The target was the biopolymer transport protein ExbD/TolR from Nannocystis, or possibly one domain of it. Its site centered on a strand running from isoleucine to alanine along an exposed sheet edge, flanked by a helix with hydrophobic and charged side chains and by a proline-rich loop.

Target sequence: MLAGMPRPRALLLGLWLPLLACDSKAVEAQTAHIQALEGRLQRVEAEAAALTARVKLLEDERLRQPPPQPPAGAAANIVVEVTADGLRVGDETVDLDRFQALLRERLVARPDLSLHVKADTSVEYARVIEVMDRAKAAGVAKIAMVADPALKR

The starting design was a 92-residue minibinder: KEFEVDGYTFKVLEKKEEQLDEDGNLYLYDLFLSYENDDGEIEEVDLRFVAYKDEDGNILFWFNYERIKKMKGKKKVNPPYLFYEIFEKVQQ

Predicted structure:
């Protein structure tokens, strides 16, 4: 008898029994508290939806990144070697301004050229980034970094 | 999974790896990593790159250039070899 009807509602009725024994102001206070919690829940749900939309936008931006490019053949590539002493393109040693100008000249004949960047292991991170910045400024769309495992030793 | 490169401990938050060729020489990686920068702050970085092993034994990387540009610190390993180390560690 006690295990039947009262048990499913005993928890809820147990919570409401003090409310029913109290005046209407206690019931109003609990109702206002519930409404405040519901408002907070709605804000959390709105924030979650906004974050979901942001994640989707970031994923769409990643999908807009250029598709993976297979390496171009050696004839379509220009190699720049970054050393502590400077930049070398073929047999010519260049500074950054000359490097940028050289790339602009080559881009006239081959707008789709690919630049391969090799660097000595001792070359600073920022210096390699600067070379890549200059290549992008010249209009090179395809830049690959070349690691030679033998030089890492 | 965690690994060390250039004195930084990277934690792999998410990895997507796709082999693009039949011979196992061309891979697309989409890595979401975290590491502690030189200021003691945790940074999260999304690295997307293609790795190709050529016939001469070189590894070529086409990469998320703007993400590499934003990585700060007193790095001793430059970008070609930073990506090589990351590539080796995530394959293990």
């Amino acid at each position: 008898m006690l295990a039947g009807m009262p048990r499913p509602r005993a928890l809820l009725l147990g919570l409401w029994l003090p409310l029913l024994a109290c005046d209407s102001k206690a019931v109003e206070a609990q109702t206002a508290h519930i409404q405040a919690l519901e408002g907070r829940l709605q804000r959390v749900e709105a924030e979650a939806a906004a974050l979901t939309a942001r994640v989707k936008l970031l994923e769409d931006e990643r999908l807009r990144q250029p598709p993976p490019q297979p390496p171009a053949g050696a004839a379509a590539n220009i190699v720049v070697e970054v050393t502590a002493d400077g930049l070398r393109v073929g047999d010519e040693t260049v500074d950054l301004d000359r490097f940028q100008a050289l790339l602009r000249e080559r881009l006239v004949a081959r707008p789709d050229l690919s630049l391969h960047v090799k660097a000595d292991t001792s070359v600073e991170y920022a210096r390699v980034i600067e070379v890549m910045d200059r290549a992008k400024a010249a209009g090179v769309a395809k830049i690959a970094m070349v690691a030679d495992p033998a030089l890492k030793r | 999974k965690e690994f060390e490169v250039d004195g930084y401990t990277f934690k792999v938050l998410e990895k997507k790896e796709e082999q693009l060729d039949e011979d196992g020489n061309l891979y697309l990686y989409d890595l979401f990593l975290s590491y502690e920068n030189d200021d003691g702050e945790i940074e999260e970085v999304d690295l997307r790159f293609v790795a190709y092993k050529d016939e001469d034994g070189n590894i070529l990387f086409w990469f998320n250039y703007e993400r590499i540009k934003k990585m700060k610190g007193k790095k001793k390993v430059n970008p070609p070899y930073l990506f090589y180390e990351i590539f080796e560690k995530v394959q293990q």

All structures and outcomes described here came from prediction, and none was measured in an experiment.

At the outset, binder I59 and F61 made backbone hydrogen bonds with target A147 and M145. Binder residues 65 to 84 covered the neighboring surface, including target Y125, M132 and D133, while binder D30 and D46 formed salt bridges with target R62. Each mutant carried substitutions in the binder and was compared with the reference, the best design up to that point.

The first mutant, Y65R, was computed to be unfavorable. The tyrosine had packed against target M132, D133 and K136 and hydrogen-bonded to D133. Arginine formed a salt bridge with D133 and still touched M132 and K136, but it also brought a positive charge close to K136. Repulsion and the loss of the tyrosine ring may have outweighed the new ion pair.

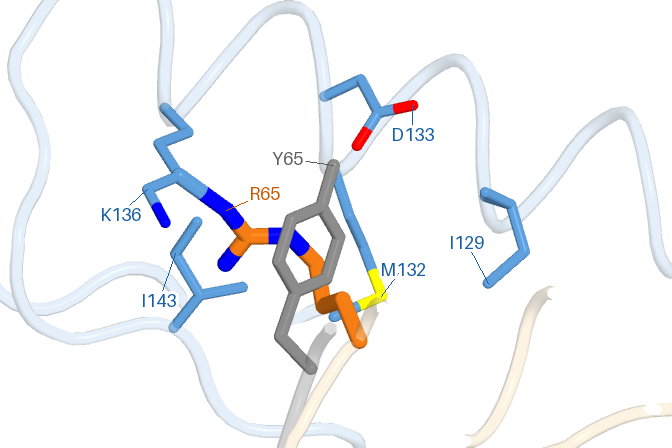
Y65R beside target M132, D133 and K136, with the old side chain in gray, the new one in orange and target residues in blue. Throughout, dashed lines are the polar contacts of just the one model drawn; the text follows the consensus of the predictions, so the two can differ.

F61V with W62F was predicted to impair binding severely, and the complex could not be modelled with confidence. F61 had paired with the backbone of target M145 and packed on its side chain, while W62 had rested against target P70, P71 and A144. Shrinking both may have removed support for the strand pairing, though neither could be blamed alone.

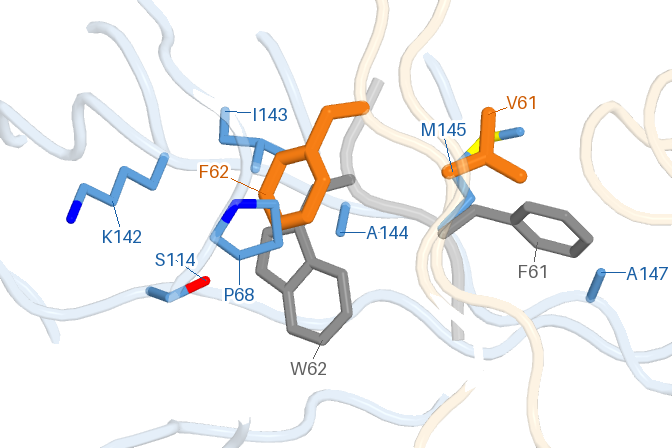
F61V and W62F near target I143, A144 and M145.

Y52F made no clear difference in silico, so the reference stayed. The tyrosine had touched target P71, whereas phenylalanine, lacking the hydroxyl, found no lasting contact. This touch on the proline-rich loop apparently mattered little.

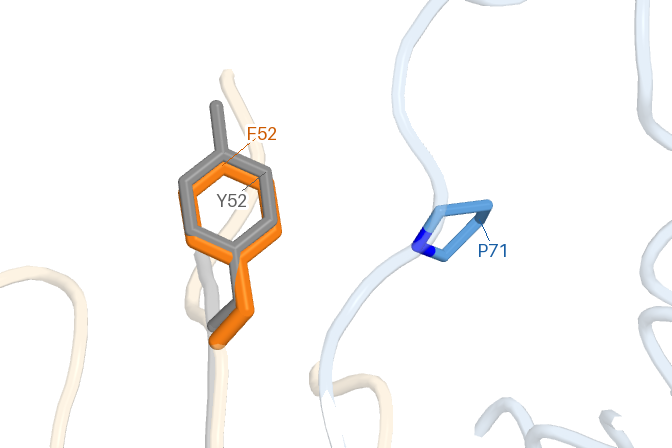
Y52F and target P71.

Combining K76L with P80I also left the prediction essentially unchanged, and the pair was not kept. K76 had only grazed target T121, and leucine packed on target Y125 instead. Isoleucine extended the proline's contact with target M145 to V117, K118, A119 and A147. Meanwhile, binder K75 left target Y125 and binder N78 lost target V123 and V128, which may have offset the added packing.

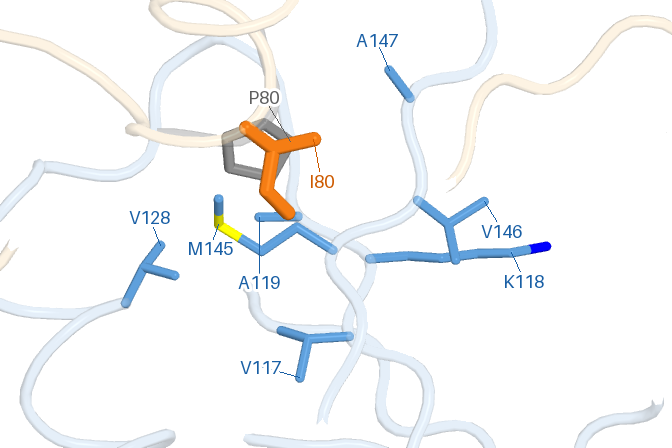
P80I among target V117, K118, A119, M145 and A147.

The mutant carrying I59L and Y65W underperformed in silico. Leucine preserved the backbone hydrogen bond to target A147. Tryptophan retained packing on target M132, D133 and K136 and reached I129, but lost the hydrogen bond to the D133 backbone, and contacts in the binder loop around N78 rearranged. The larger ring may have fitted less well, although its effect was not separated from that of I59L.

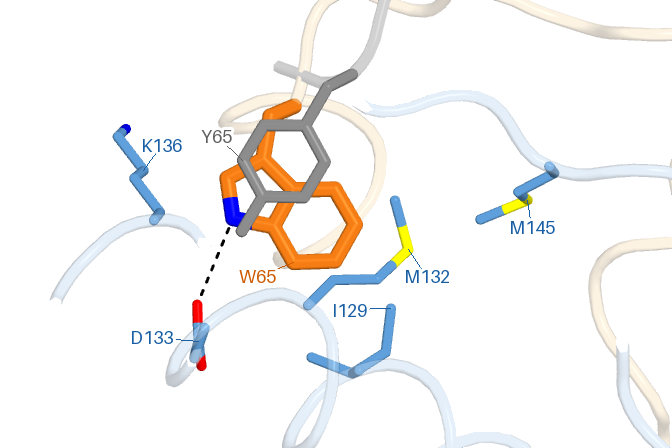
Y65W against target I129, M132, D133 and K136.

The calculation disfavored F63W with I68F. Position 63 kept target M132 and M145 but lost I143, and position 68 kept target Y125 but lost M145. Binder Y65 also gave up part of its contact with target D133. Both side chains had grown, yet each touched less of the target, suggesting that the extra bulk disturbed their fit.

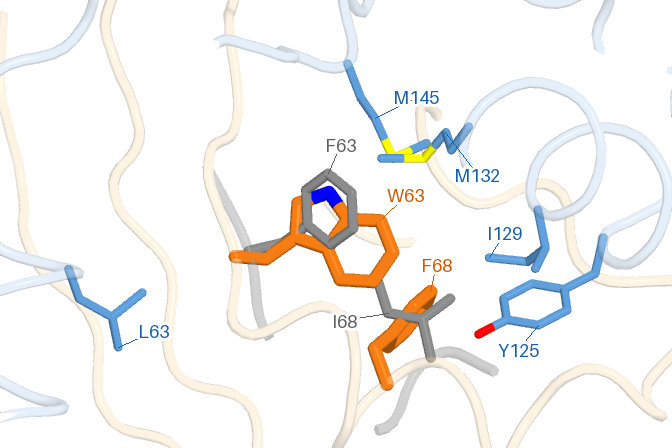
F63W and I68F near target Y125, M132 and M145, with the old binder laid onto the new pose.

P79A was predicted to improve binding and became the reference. Alanine packed on the same target residues as proline: Y125, V128 and M145. The pose shifted, however, bringing binder I68 onto target M132, M71 onto target Y125 and D6 into a salt bridge with target R153, while K75 and N78 lost some packing. Removing the rigid ring plausibly let the binder settle more closely around this hydrophobic patch.

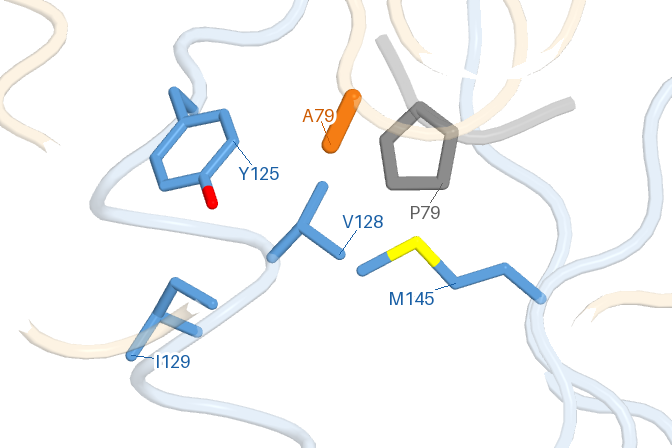
P79A facing target Y125, V128 and M145.

Next, E18Y with N78E was computed to be strongly unfavorable, yielding no reliable binding arrangement. E18 had made no persistent target contact, but N78 had hydrogen-bonded to the backbone of target A119 and D120 and packed on T121. Glutamate lacks asparagine's side-chain hydrogen-bond donor and would put a negative charge near D120. That offered a likely explanation, without ruling out a cost from E18Y.

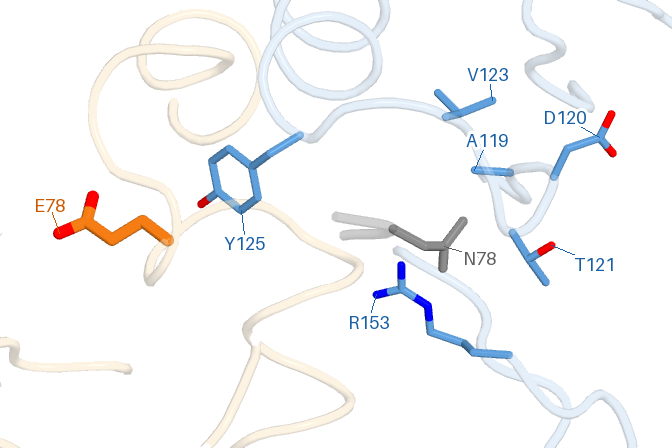
N78E near target A119, D120 and T121, with the mutant laid onto the earlier design's pose.

N25K with K69R outperformed the reference in silico, and both were carried forward. Position 25 had no stable target contact before or after, and arginine kept the lysine's salt bridge with target D133. As the pose shifted, binder N58 reached target D148 and W62 reached target P70, while D6 parted from target R153. Arginine's broad guanidinium group may have suited the carboxylate better, but the benefit could be assigned only to the pair.

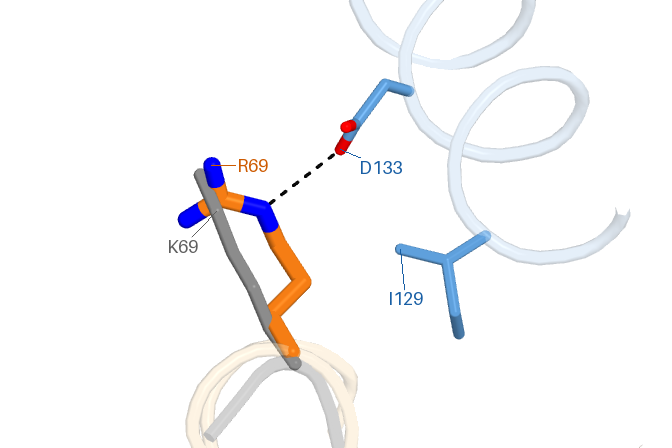
K69R with target I129 and D133, with the old binder laid onto the new pose.

I59E with L60Y was heavily disfavored by the calculation, which found no convincing pose. I59 had paired with the backbone of target A147, and L60 had packed on target H116 and A144. Backbone bonding does not require isoleucine, as the earlier leucine showed, but a charge beside a bulkier ring may have been hard to accommodate at the sheet junction.

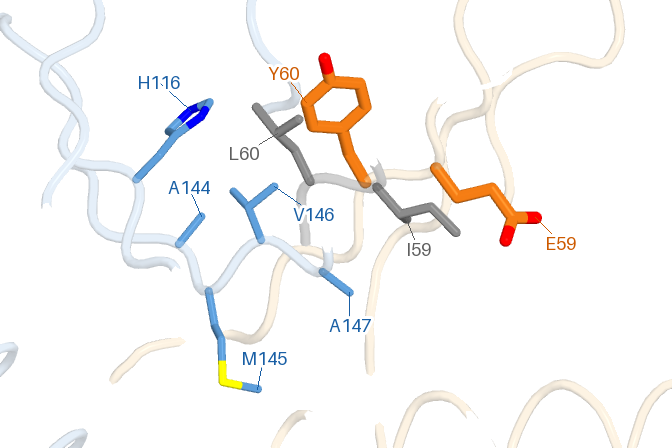
I59E and L60Y along target H116, A144, M145, V146 and A147.

On its own, N58K underperformed in silico. Lysine touched target V146 and D148 just as asparagine had, without forming a salt bridge to D148, and binder W62 lost target P70. A nearby opposite charge thus brought no ion pair, and the longer side chain may have unsettled the strand.

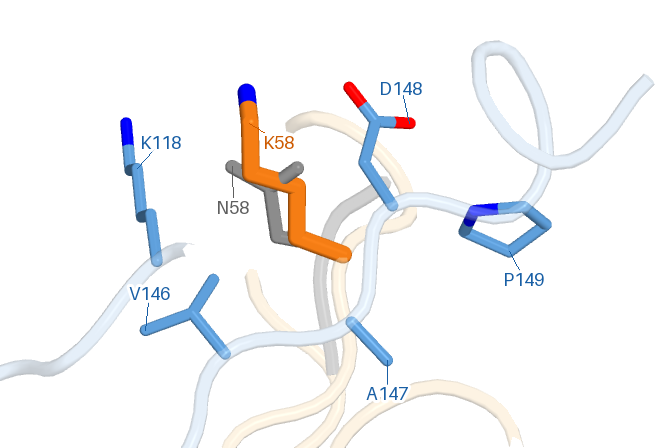
N58K beside target V146 and D148.

L28I was predicted to impair binding sharply. Neither isomer made a sustained target contact. Elsewhere, binder I68 lost target I129 and M132 and N58 lost target D148, while binder I59, F61 and F63 gained packing. These contacts did not explain so large a drop, though the branch nearer the backbone might have disturbed the binder's own packing.

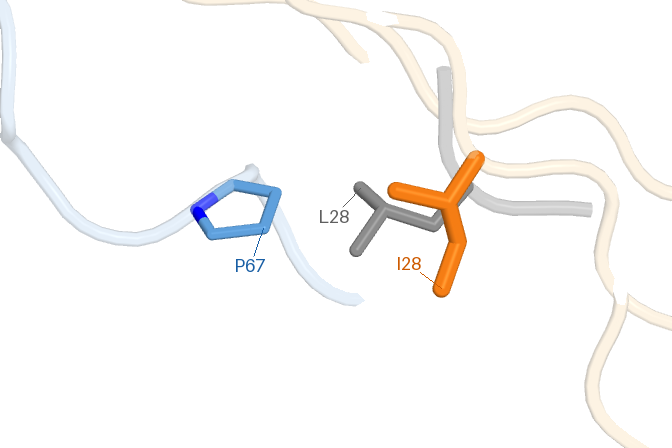
L28I and target P67.

The calculation favored E66D with G73F, which became the new reference. Position 66 made no regular target contact with either acid. Glycine 73 had made none either, but phenylalanine packed on target Y125, and binder V77 joined it there, while N58 lost target D148. Enclosing the tyrosine ring with more nonpolar surface was the likeliest source of the gain, although G73F was never tried alone.

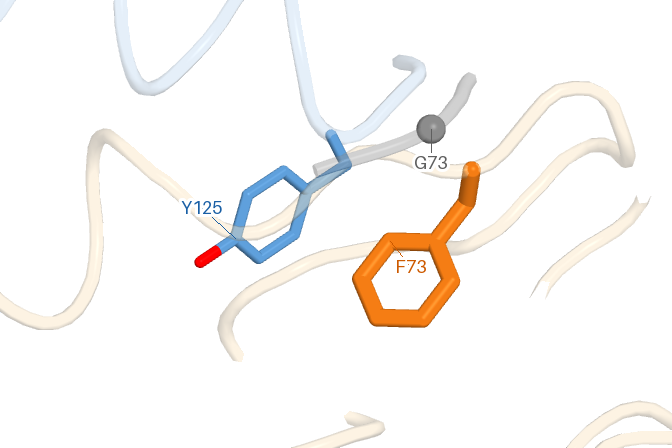
G73F and target Y125, with the old binder laid onto the new pose.

L47N with W62Y was computed to be unfavorable. Position 47 had no consistent target contact in either form. Tyrosine 62 kept target A144, exchanged P71 for P70, reached I143 and hydrogen-bonded to H116. The added contacts did not account for the decline. Losing tryptophan's broad ring or placing a polar residue in the binder's sheet could each have contributed.

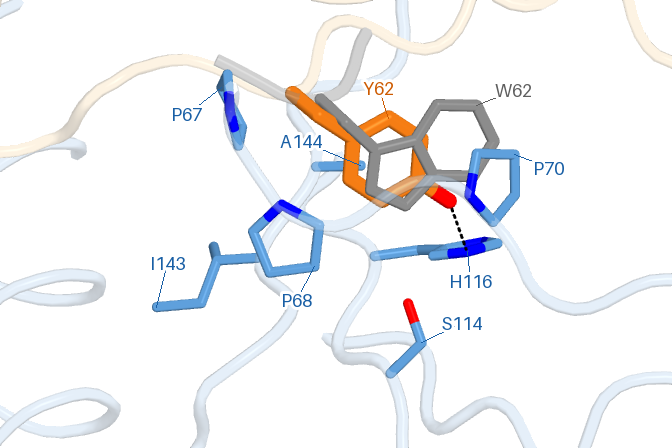
W62Y among target P70, H116, I143 and A144.

Y65R, now paired with L82G, underperformed by a wide margin in silico, and no dependable pose emerged. Y65 had engaged target M132, D133 and K136, and L82 had packed on target Y125. Arginine had already been disfavored in the starting design, and glycine probably compounded this by removing a hydrophobic side chain and loosening its helix.

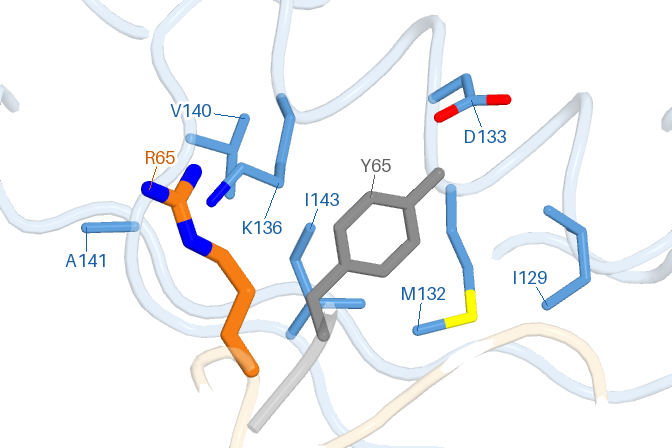
Y65R near target M132, D133 and K136, with the mutant laid onto the earlier design's pose.

The best design overall combined N25K, E66D, K69R, G73F and P79A. It far outperformed the starting design in silico, and its interface was predicted with confidence.

Final sequence: KEFEVDGYTFKVLEKKEEQLDEDGKLYLYDLFLSYENDDGEIEEVDLRFVAYKDEDGNILFWFNYDRIRKMKFKKKVNAPYLFYEIFEKVQQ

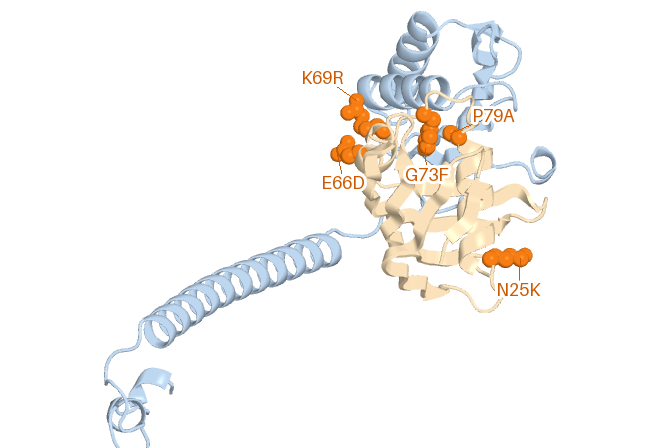
The final complex, with the target in pale blue, the binder in pale orange and side chains that differ from the start as orange spheres.

The predictions favored a binder that paired with target M145 and A147 through the backbone at positions 61 and 59, supported by hydrophobic I59, L60, F61, W62 and F63. They also favored nonpolar cover for target Y125 from binder M71, F73, V77, L82 and F83, with a small alanine at 79 and an aliphatic I68 against target I129 and M132. At target D133, the preferred arrangement was binder Y65 for packing and hydrogen bonding and R69 for the salt bridge. Binder N78 supplied a neutral amide to the target backbone around D120, while D30 and D46, never varied, met target R62.

The calculations argued against arginine at 65 beside target K136, lysine at 58 and isoleucine at 28. With less certainty, because these came in pairs, they also argued against acids at 59 or 78, smaller residues at 61, 62 or 82, and bulkier rings at 60, 63, 65 or 68.